The binding site on carbon monoxide dehydrogenase from a Chloroflexota bacterium poses a problem of mixed chemistry. Its strands, loops and helices present valine, leucine and isoleucine side chains interspersed with charged ones, many of them arginines. A binder has to cover the nonpolar surface while leaving each charge with a partner or with access to water.

Target sequence: MKLEHRVAVDAPRAKVWAVLMDLPVAARCVPGTREVAPDGEGVRGTLDVRVGPVKLALGGTVAIESRNEAAGTARLRADAEDRRIGGSVRALVDLAVSGDAPTELRITTDVAILGRIGELGQPLIARQAEKVLAGFAECLRATVAAR

Starting minibinder, 74 residues: SNNSESSENIREIKEILRELIAALEKYPDDEDARLIARFLERILREVDNMSEEELKELKAELIIIYILLAANAA

Computed backbone of the complex, before any changes:
């Protein structure tokens, strides 16, 4: 399943790119993150997720699979796991920045959903994912502005 | 192994499914919450008959569902 989101940032392209490639900084913009630390060129941390009284602490990593500084593109590999569920998930995330003040960030997320969750349909999943991206986008804008 | 670990794993998955369904039912006016709850109820009825591969996929899908739902609860 591929999801696409676009984020406008009222800042120079180079600033936006620098923050995105500083993975520990960018990762802290994901709601619920804690204990974020560098892991080689990537990042490792914990994502606290809570639905009502139920909570999970997902262990996660993000690695740079490839990047092209001149094109303003990167491919990331994100992994998450949970010991209570006993499972794991992997996503490929393509980032592309274009324009300049405002800079447009295009985020394409590819999750290998081969099972039953596809029955919910891409529109529902995209709506739910948009809320995650909204929190990330606000934090990204503030982080870029502070530099 | 396939037998006793699978039975314990299925019991834990069922508990997680029941907890998620209960949490979603607290939002009766949210159409997406209702659709997700109905989906999870179907899974709960089917989980005892799932293969090892289907269970592996379900575990990954539950992590995705938690991530998506946690953003709504924030």
């Amino acid at each position: 399943m591929k999801l696409e989101h676009r984020v406008a940032v009222d800042a120079p392209r180079a600033k936006v790119w620098a923050v995105l490639m500083d993975l520990p900084v960018a990762a802290r913009c994901v709601p619920g993150t804690r204990e974020v630390a560098p892991d080689g060129e990537g990042v490792r941390g914990t994502l606290d997720v809570r639905v009502g009284p139920v909570k999970l602490a997902l262990g996660g990593t993000v690695a740079i699979e490839s990047r092209n500084e001149a094109a303003g593109t990167a491919r990331l590999r994100a992994d998450a796991e949970d010991r209570r569920i006993g499972g794991s998930v992997r996503a490929l995330v393509d980032l592309a920045v274009s324009g300049d003040a405002p800079t447009e960030l295009r985020i394409t997320t590819d999750v290998a959903i081969l099972g039953r969750i596809g029955e919910l349909g891409q529109p529902l999943i995209a709506r739910q994912a948009e809320k995650v991206l909204a929190g990330f986008a606000e934090c990204l804008r503030a982080t870029v502005a502070a530099r | 192994s396939n037998n006793s670990e699978s039975s314990e794993n299925i019991r834990e998955i069922k508990e997680i499914l029941r907890e998620l369904i209960a949490a979603l039912e607290k939002y009766p006016d949210d159409e997406d919450a209702r659709l997700i709850a109905r989906f999870l109820e179907r899974i709960l009825r089917e989980v005892d008959n799932m293969s090892e591969e289907e269970l592996k996929e379900l575990k990954a899908e539950l992590i995705i569902i938690y991530i998506l739902l946690a953003a709504n609860a924030a």

The binder's third helix lies against the target's strands and nearby hydrophobic residues. Its first helix meets target Val51, Val54, Arg84 and Ile85, and its second follows the target from Arg116 to Gln128. Every structure here is predicted, and every outcome is inferred from those predictions without any measurement. Each variant is made from the reference, the best design up to that point, and compared with it. The starting design is the first reference.

## Variant 1

E61S with A73N leaves predicted binding about the same. Binder Glu61 hydrogen-bonds to the backbone of target Gly115, Arg116 and Ile117, whereas the shorter serine only grazes target Ile113 and Ile117. Binder Asn73 gives up a marginal contact with target Arg50. The backbone bonds appear dispensable in this setting.

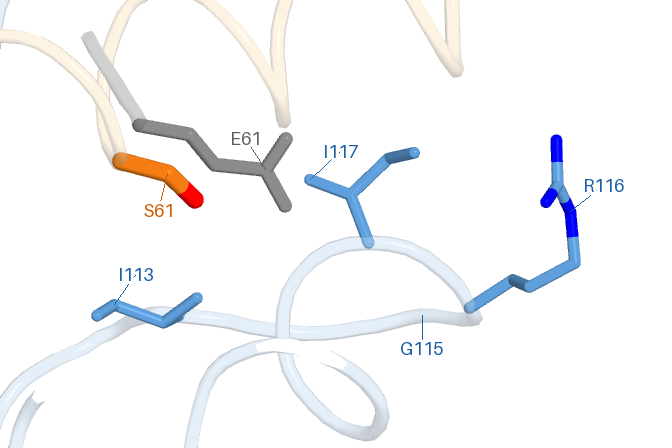
E61S beside target Ile113, Gly115, Arg116 and Ile117, with the old side chain gray, the new one orange and target residues blue. The close-ups each come from a single predicted structure, whose polar contacts are dashed; only those that persist from model to model count as bonds in the text.

## Variant 2

E54Y and A70T bring a large predicted loss. In the reference, binder Glu54 forms a salt bridge with target Arg116, and binder Ala70 rests on target Val49. The variant cannot be placed reliably on the target. Removing the charge may be responsible, as may putting a polar, β-branched residue into the helix.

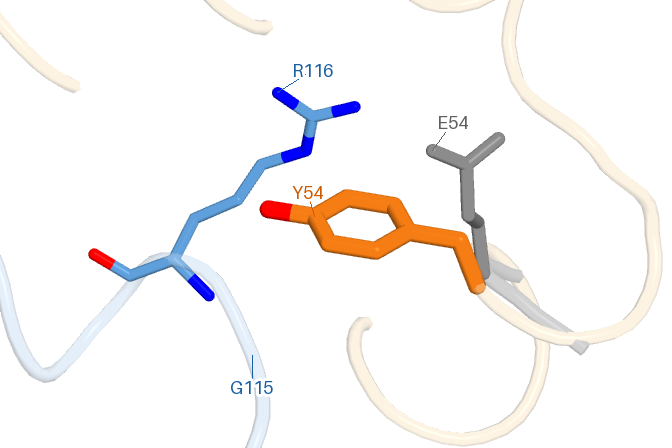
E54Y near target Gly115 and Arg116, with the variant laid onto the reference pose.

## Variant 3

With R42N and A73E, performance in silico is essentially unchanged. Binder Asn42 loses the salt bridge that arginine makes with target Glu119, while binder Glu73 merely brushes target Arg50, Val51 and Gly52. That ion pair seems to contribute little, as is common for exposed charges.

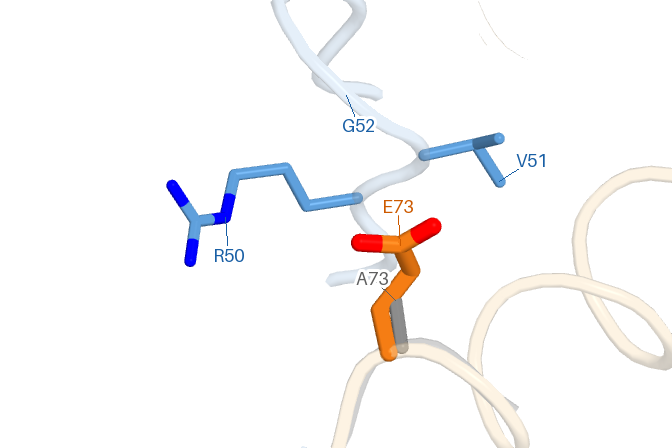
A73E alongside target Arg50, Val51 and Gly52.

## Variant 4

The combination of A23F, I63Y and L68H is a far poorer predicted binder, and no dependable bound arrangement emerges. Originally, binder Ala23 meets target Val51, binder Ile63 fits against a patch including target Leu58 and Val89, and binder Leu68 meets target Gln128 and Ala129. Crowding by aromatic rings or burial of a polar histidine could each disturb this fit.

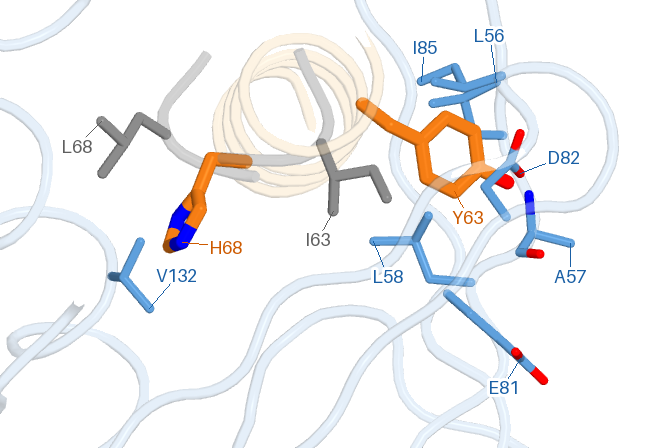
I63Y and L68H superimposed on the reference pose, with target Leu56, Leu58, Asp82, Ile85 and Val132.

## Variant 5

D32Y plus N72Q underperforms in silico. Binder Tyr32 lies against target Leu124 and Arg127 but lacks aspartate's salt bridge to Arg127 and hydrogen bond to target Gln128. Binder Gln72 keeps a bond to Gln128 while releasing target Lys131. A weaker polar network along this target helix is a plausible cause.

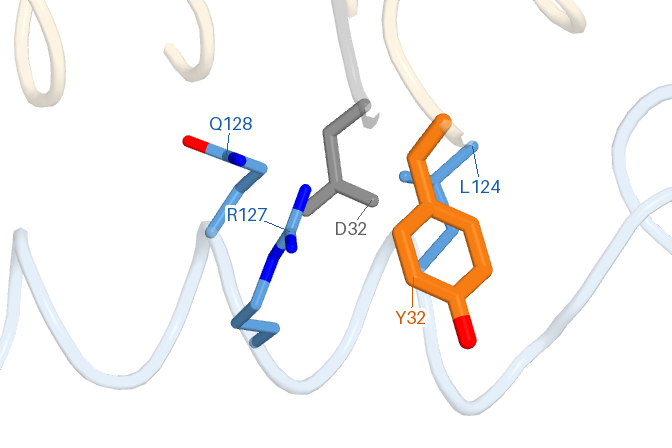
D32Y with target Leu124, Arg127 and Gln128.

## Variant 6

F39L, I63L and A70E together produce no clear predicted change. Binder Leu39 retains target Arg116 and Leu120 from phenylalanine's broader footprint. Binder Leu63 exchanges target Leu58 and Val89 for Ile85, and binder Glu70 still meets target Val49. The leucines apparently preserve enough nonpolar coverage.

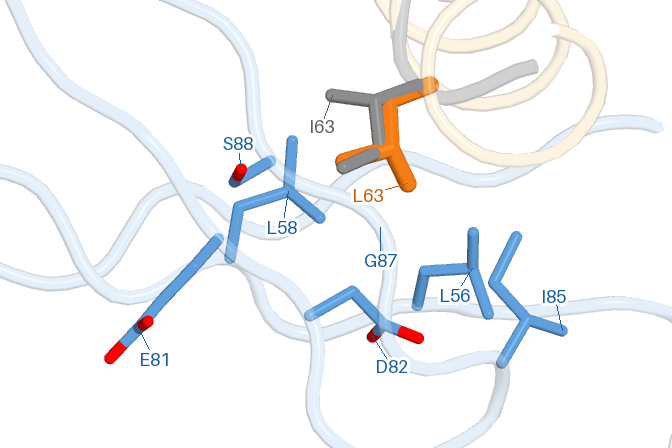
I63L among target Leu58, Glu81, Asp82, Ile85, Gly87 and Ser88.

## Variant 7

E19F, A23I and I64F give a large predicted loss. Binder Phe19 reaches target Val51 and Val54 but forfeits the salt bridge to target Arg84, while binder Ile23 stays on Val51. Binder Phe64 leaves target Val89 and Ile117 for Val111 and Ile125. The binder shifts as a whole, suggesting that the interface cannot absorb the combined bulk.

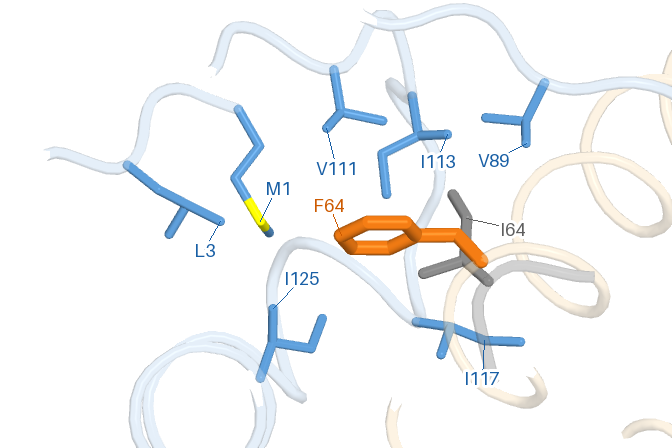
I64F with target Val89, Val111, Ile113, Ile117 and Ile125.

## Variant 8

E12W, E19L and M50E roughly match the reference in silico. Binder positions 12 and 19 lose their salt bridges to target Arg84. Instead, the tryptophan covers target Val54, Arg84 and Ile85, and the leucine meets target Pro53 and Val54. Binder Glu50 gains an ion pair with target Arg116. The new interactions may offset those removed.

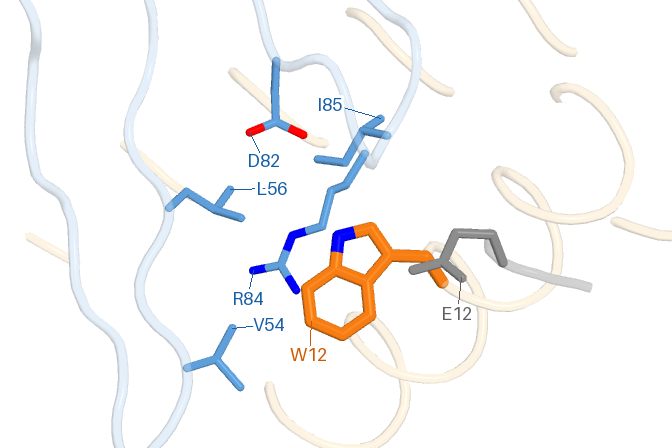
E12W near target Val54, Leu56, Arg84 and Ile85.

## Variant 9

After F39Q and Y66G, predicted binding holds level. Binder Gln39 keeps target Leu120 and hydrogen-bonds to the backbone of target Arg116. Binder Gly66 surrenders nearly all of tyrosine's packing against target Val49, Val51, Val54, Leu56 and Ile85. New contacts from the binder's first helix to target Pro53, Leu56 and Ile85 may compensate, or the ring may contribute less than its footprint suggests.

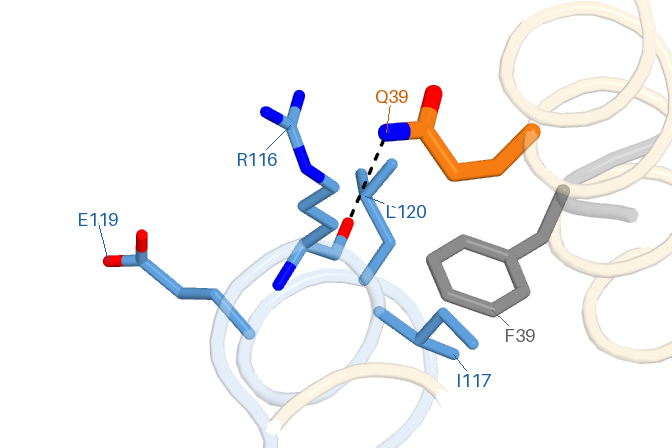
F39Q beside target Arg116, Ile117, Glu119 and Leu120.

## Variant 10

D32P, E61D and Y66R underperform severely in silico, leaving no credible pose to inspect. Proline removes the binder's charge partner for target Arg127, aspartate shortens its reach toward the target backbone around Arg116, and arginine brings a charge to a hydrophobic patch. Any of these could contribute.

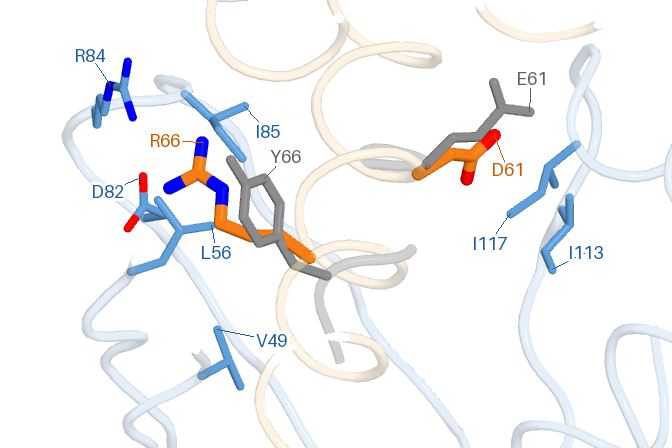
E61D and Y66R laid onto the reference pose, with target Val49, Leu56, Arg84, Ile85, Ile113 and Ile117.

## Variant 11

Pairing E12W with I36A yields a poorer predicted binder. Binder Trp12 again trades a salt bridge for packing around target Arg84. Binder Ala36 still reaches target Leu120 but no longer Leu124, which binder Leu35 also releases. Since E12W is tolerated in variant 8, the smaller residue at 36 is the likelier cause, although it is not tested alone.

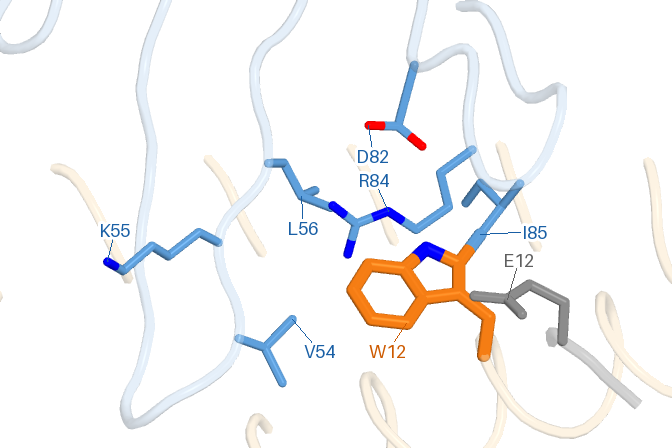
E12W with target Val54, Lys55, Leu56, Asp82, Arg84 and Ile85.

## Variant 12

L35R, E46D and A70V amount to neither a predicted gain nor a loss. Binder Arg35 keeps target Leu124 and bonds to the backbone of target Leu120, but approaches the like charge of target Arg127. Binder Asp46 falls short of target Arg116, while binder Val70 touches target Val132 as well as Val49. Small benefits and costs may cancel.

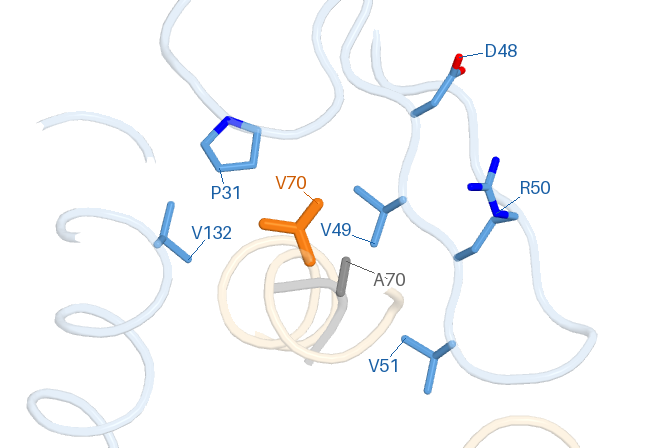
A70V near target Pro31, Val49, Val51 and Val132.

## Variant 13

E12K, F39L and L69M perform on a par with the reference in silico. Charge reversal at binder position 12 removes its salt bridge to target Arg84. Binder Leu39 again holds target Arg116 and Leu120, and binder Met69 takes over leucine's contact with target Val51. Neither that salt bridge nor the aromatic ring appears essential here.

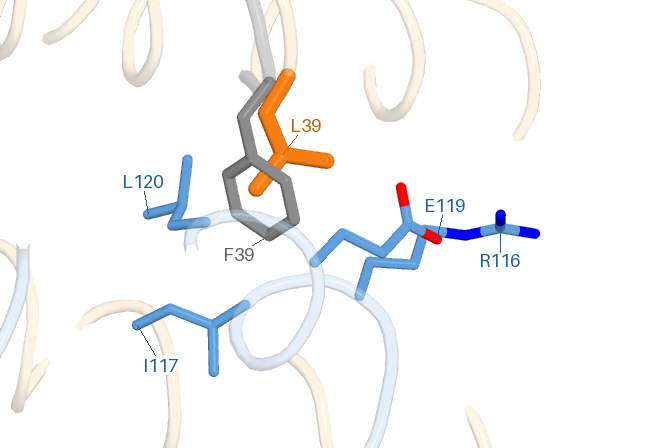
F39L against target Arg116, Ile117, Glu119 and Leu120.

## Variant 14

L20Y, I64V and A74Q deliver a predicted gain. Binder Tyr20 lies on target Val54 and Leu56, where leucine meets Val51. The smaller binder Val64 keeps target Ile117 but lets go of Val89 and Ile113. Binder Gln74 gives the previously unengaged terminus contacts with target Pro31 and Val49. Wider nonpolar coverage may explain the gain, though no single edit can be credited. All three are carried forward in the new reference.

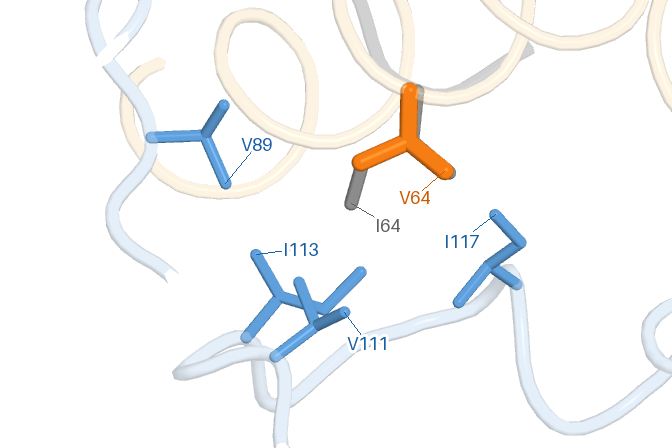
I64V with target Val89, Val111, Ile113 and Ile117.

## Variant 15

Adding E19S and A70R makes a much poorer predicted binder. Binder Ser19 keeps target Val54 but loses Pro53 and the salt bridge to Arg84, and binder Tyr20 comes away from target Val54 and Leu56. Binder Arg70 still meets target Val49, placing a bulky cation by a nonpolar surface. Both that mismatch and a loosened first helix could matter.

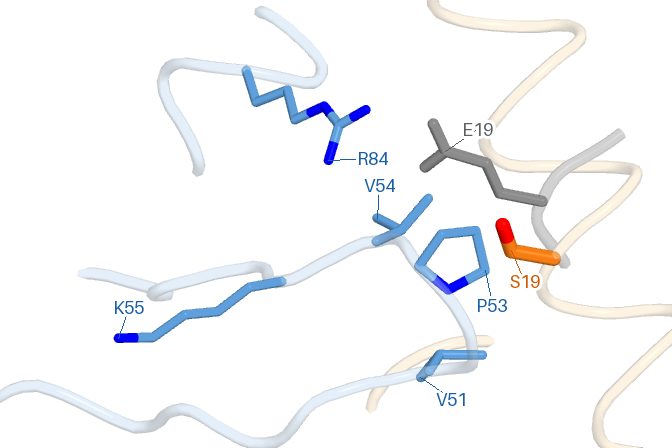
E19S near target Val51, Pro53, Val54 and Arg84.

## Variant 16

F39L with L69Y underperforms by a wide margin in silico. Binder Leu39 retains target Ile117 and Leu120 but not Arg116. Binder Tyr69 only skims target Val51 and Gln128, whereas leucine sits against Val51. The earlier tolerance of F39L points toward the tyrosine, with the caveat that the reference has since changed.

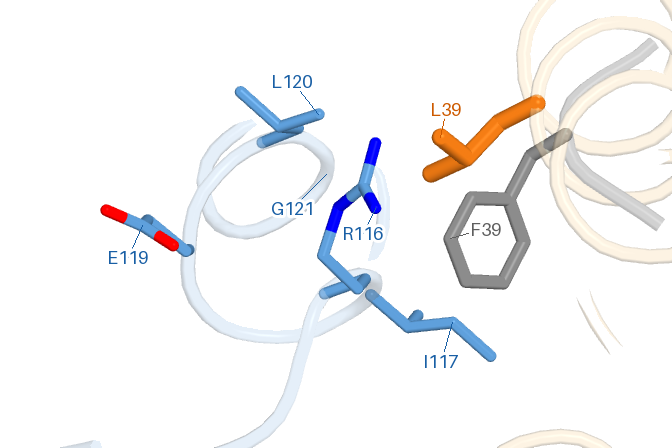
F39L beside target Arg116, Ile117, Glu119, Leu120 and Gly121.

## Variant 17

A23P, I43T and I67S lead to a steep predicted loss. Binder Pro23 remains on target Val51, and binder Thr43 replaces packing against target Arg116 with a hydrogen bond. Binder Ser67 largely abandons isoleucine's contacts with target Leu47 and Leu58. Lost hydrophobic packing and a proline within the first helix are both credible causes.

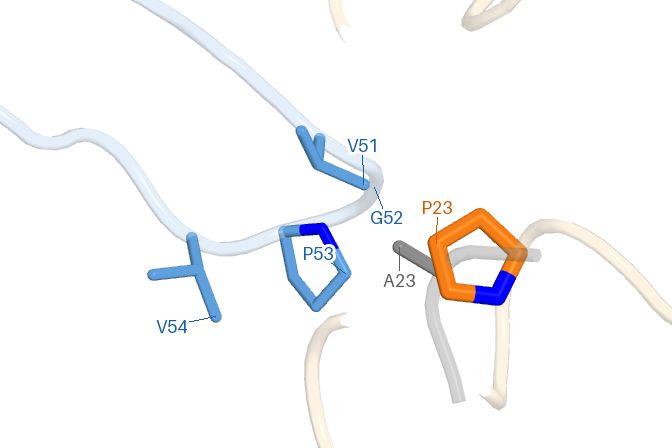
A23P alongside target Val51, Gly52, Pro53 and Val54.

## Variant 18

With E46D, E61R and I65V, the design is a far poorer predicted binder. Binder Asp46 loses the salt bridge to target Arg116, and binder Val65 slips off target Ile117. Binder Arg61 gives up the backbone hydrogen bonds and brings positive charge close to Arg116. Because E46D and E61S are tolerated in earlier variants, repulsion or lost packing at 65 seems more likely than missing polar bonds alone.

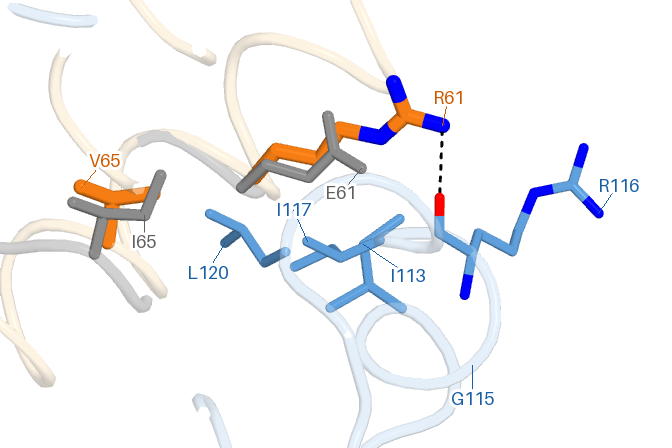
E61R and I65V with target Ile113, Gly115, Arg116, Ile117 and Leu120.

## Variant 19

Y66A and N72A outperform the reference in silico, and both edits are kept. In the reference, binder Tyr66 contacts target Leu47, Val54, Leu56 and Leu58 and bonds to the backbone of target Val49 and Leu56. Alanine scarcely reaches this patch. Binder Ala72 drops the hydrogen bonds to target Gln128 and Lys131.

Elsewhere, binder Lys26 gains target Gly52 and binder Val64 gains target Ile113, but the contacts do not readily explain the improvement. Alanine may relieve crowding or stabilize the helix.

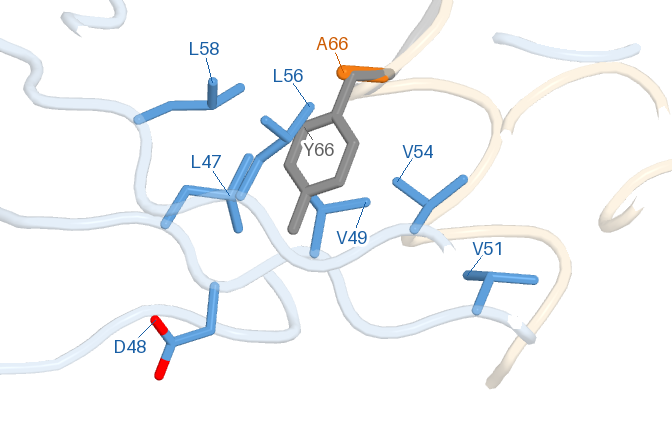
Y66A among target Leu47, Val49, Val54, Leu56 and Leu58.

## The resulting design

Variant 19 is the best design overall. It carries L20Y, I64V, Y66A, N72A and A74Q, has a confidently modelled interface, and is a far better predicted binder than the starting design.

Final sequence: SNNSESSENIREIKEILREYIAALEKYPDDEDARLIARFLERILREVDNMSEEELKELKAELIVIAILLAAAAQ

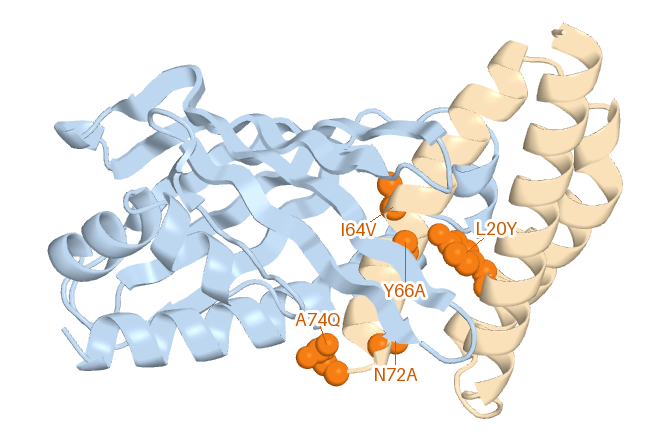
The final complex, with the target pale blue, the binder pale orange and side chains that differ from the start shown as orange spheres.

## What the target asks of a binder

The predictions favor a third helix with compact, nonpolar side chains. Binder Ile63, Val64, Ile65 and Ile67 collectively cover target Leu47, Leu58, Ile85, Val89, Ile113 and Ile117, while alanine suffices at binder positions 66, 70 and 72. On the flanks, the favored design sets binder Tyr20 on target Val54 and Leu56, binder Gln74 on target Pro31, and binder Ile36 on target Leu120 and Leu124.

Acidic binder residues face the target's arginines: Glu12, Glu15 and Glu19 at target Arg84, Asp32 at target Arg127, and Glu46 and Glu54 at target Arg116. Some individual salt bridges appear expendable, and binder positions 39, 42 and 73 accept different side chains in the starting background.

The predictions argue against combining bulky replacements at binder positions 23, 63 and 64, placing tyrosine at 69, shrinking the hydrophobic residues at 36 or 67, introducing arginine at 61, 66 or 70, and putting proline in the helices. Because every variant combines edits, these preferences are inferences from groups of changes.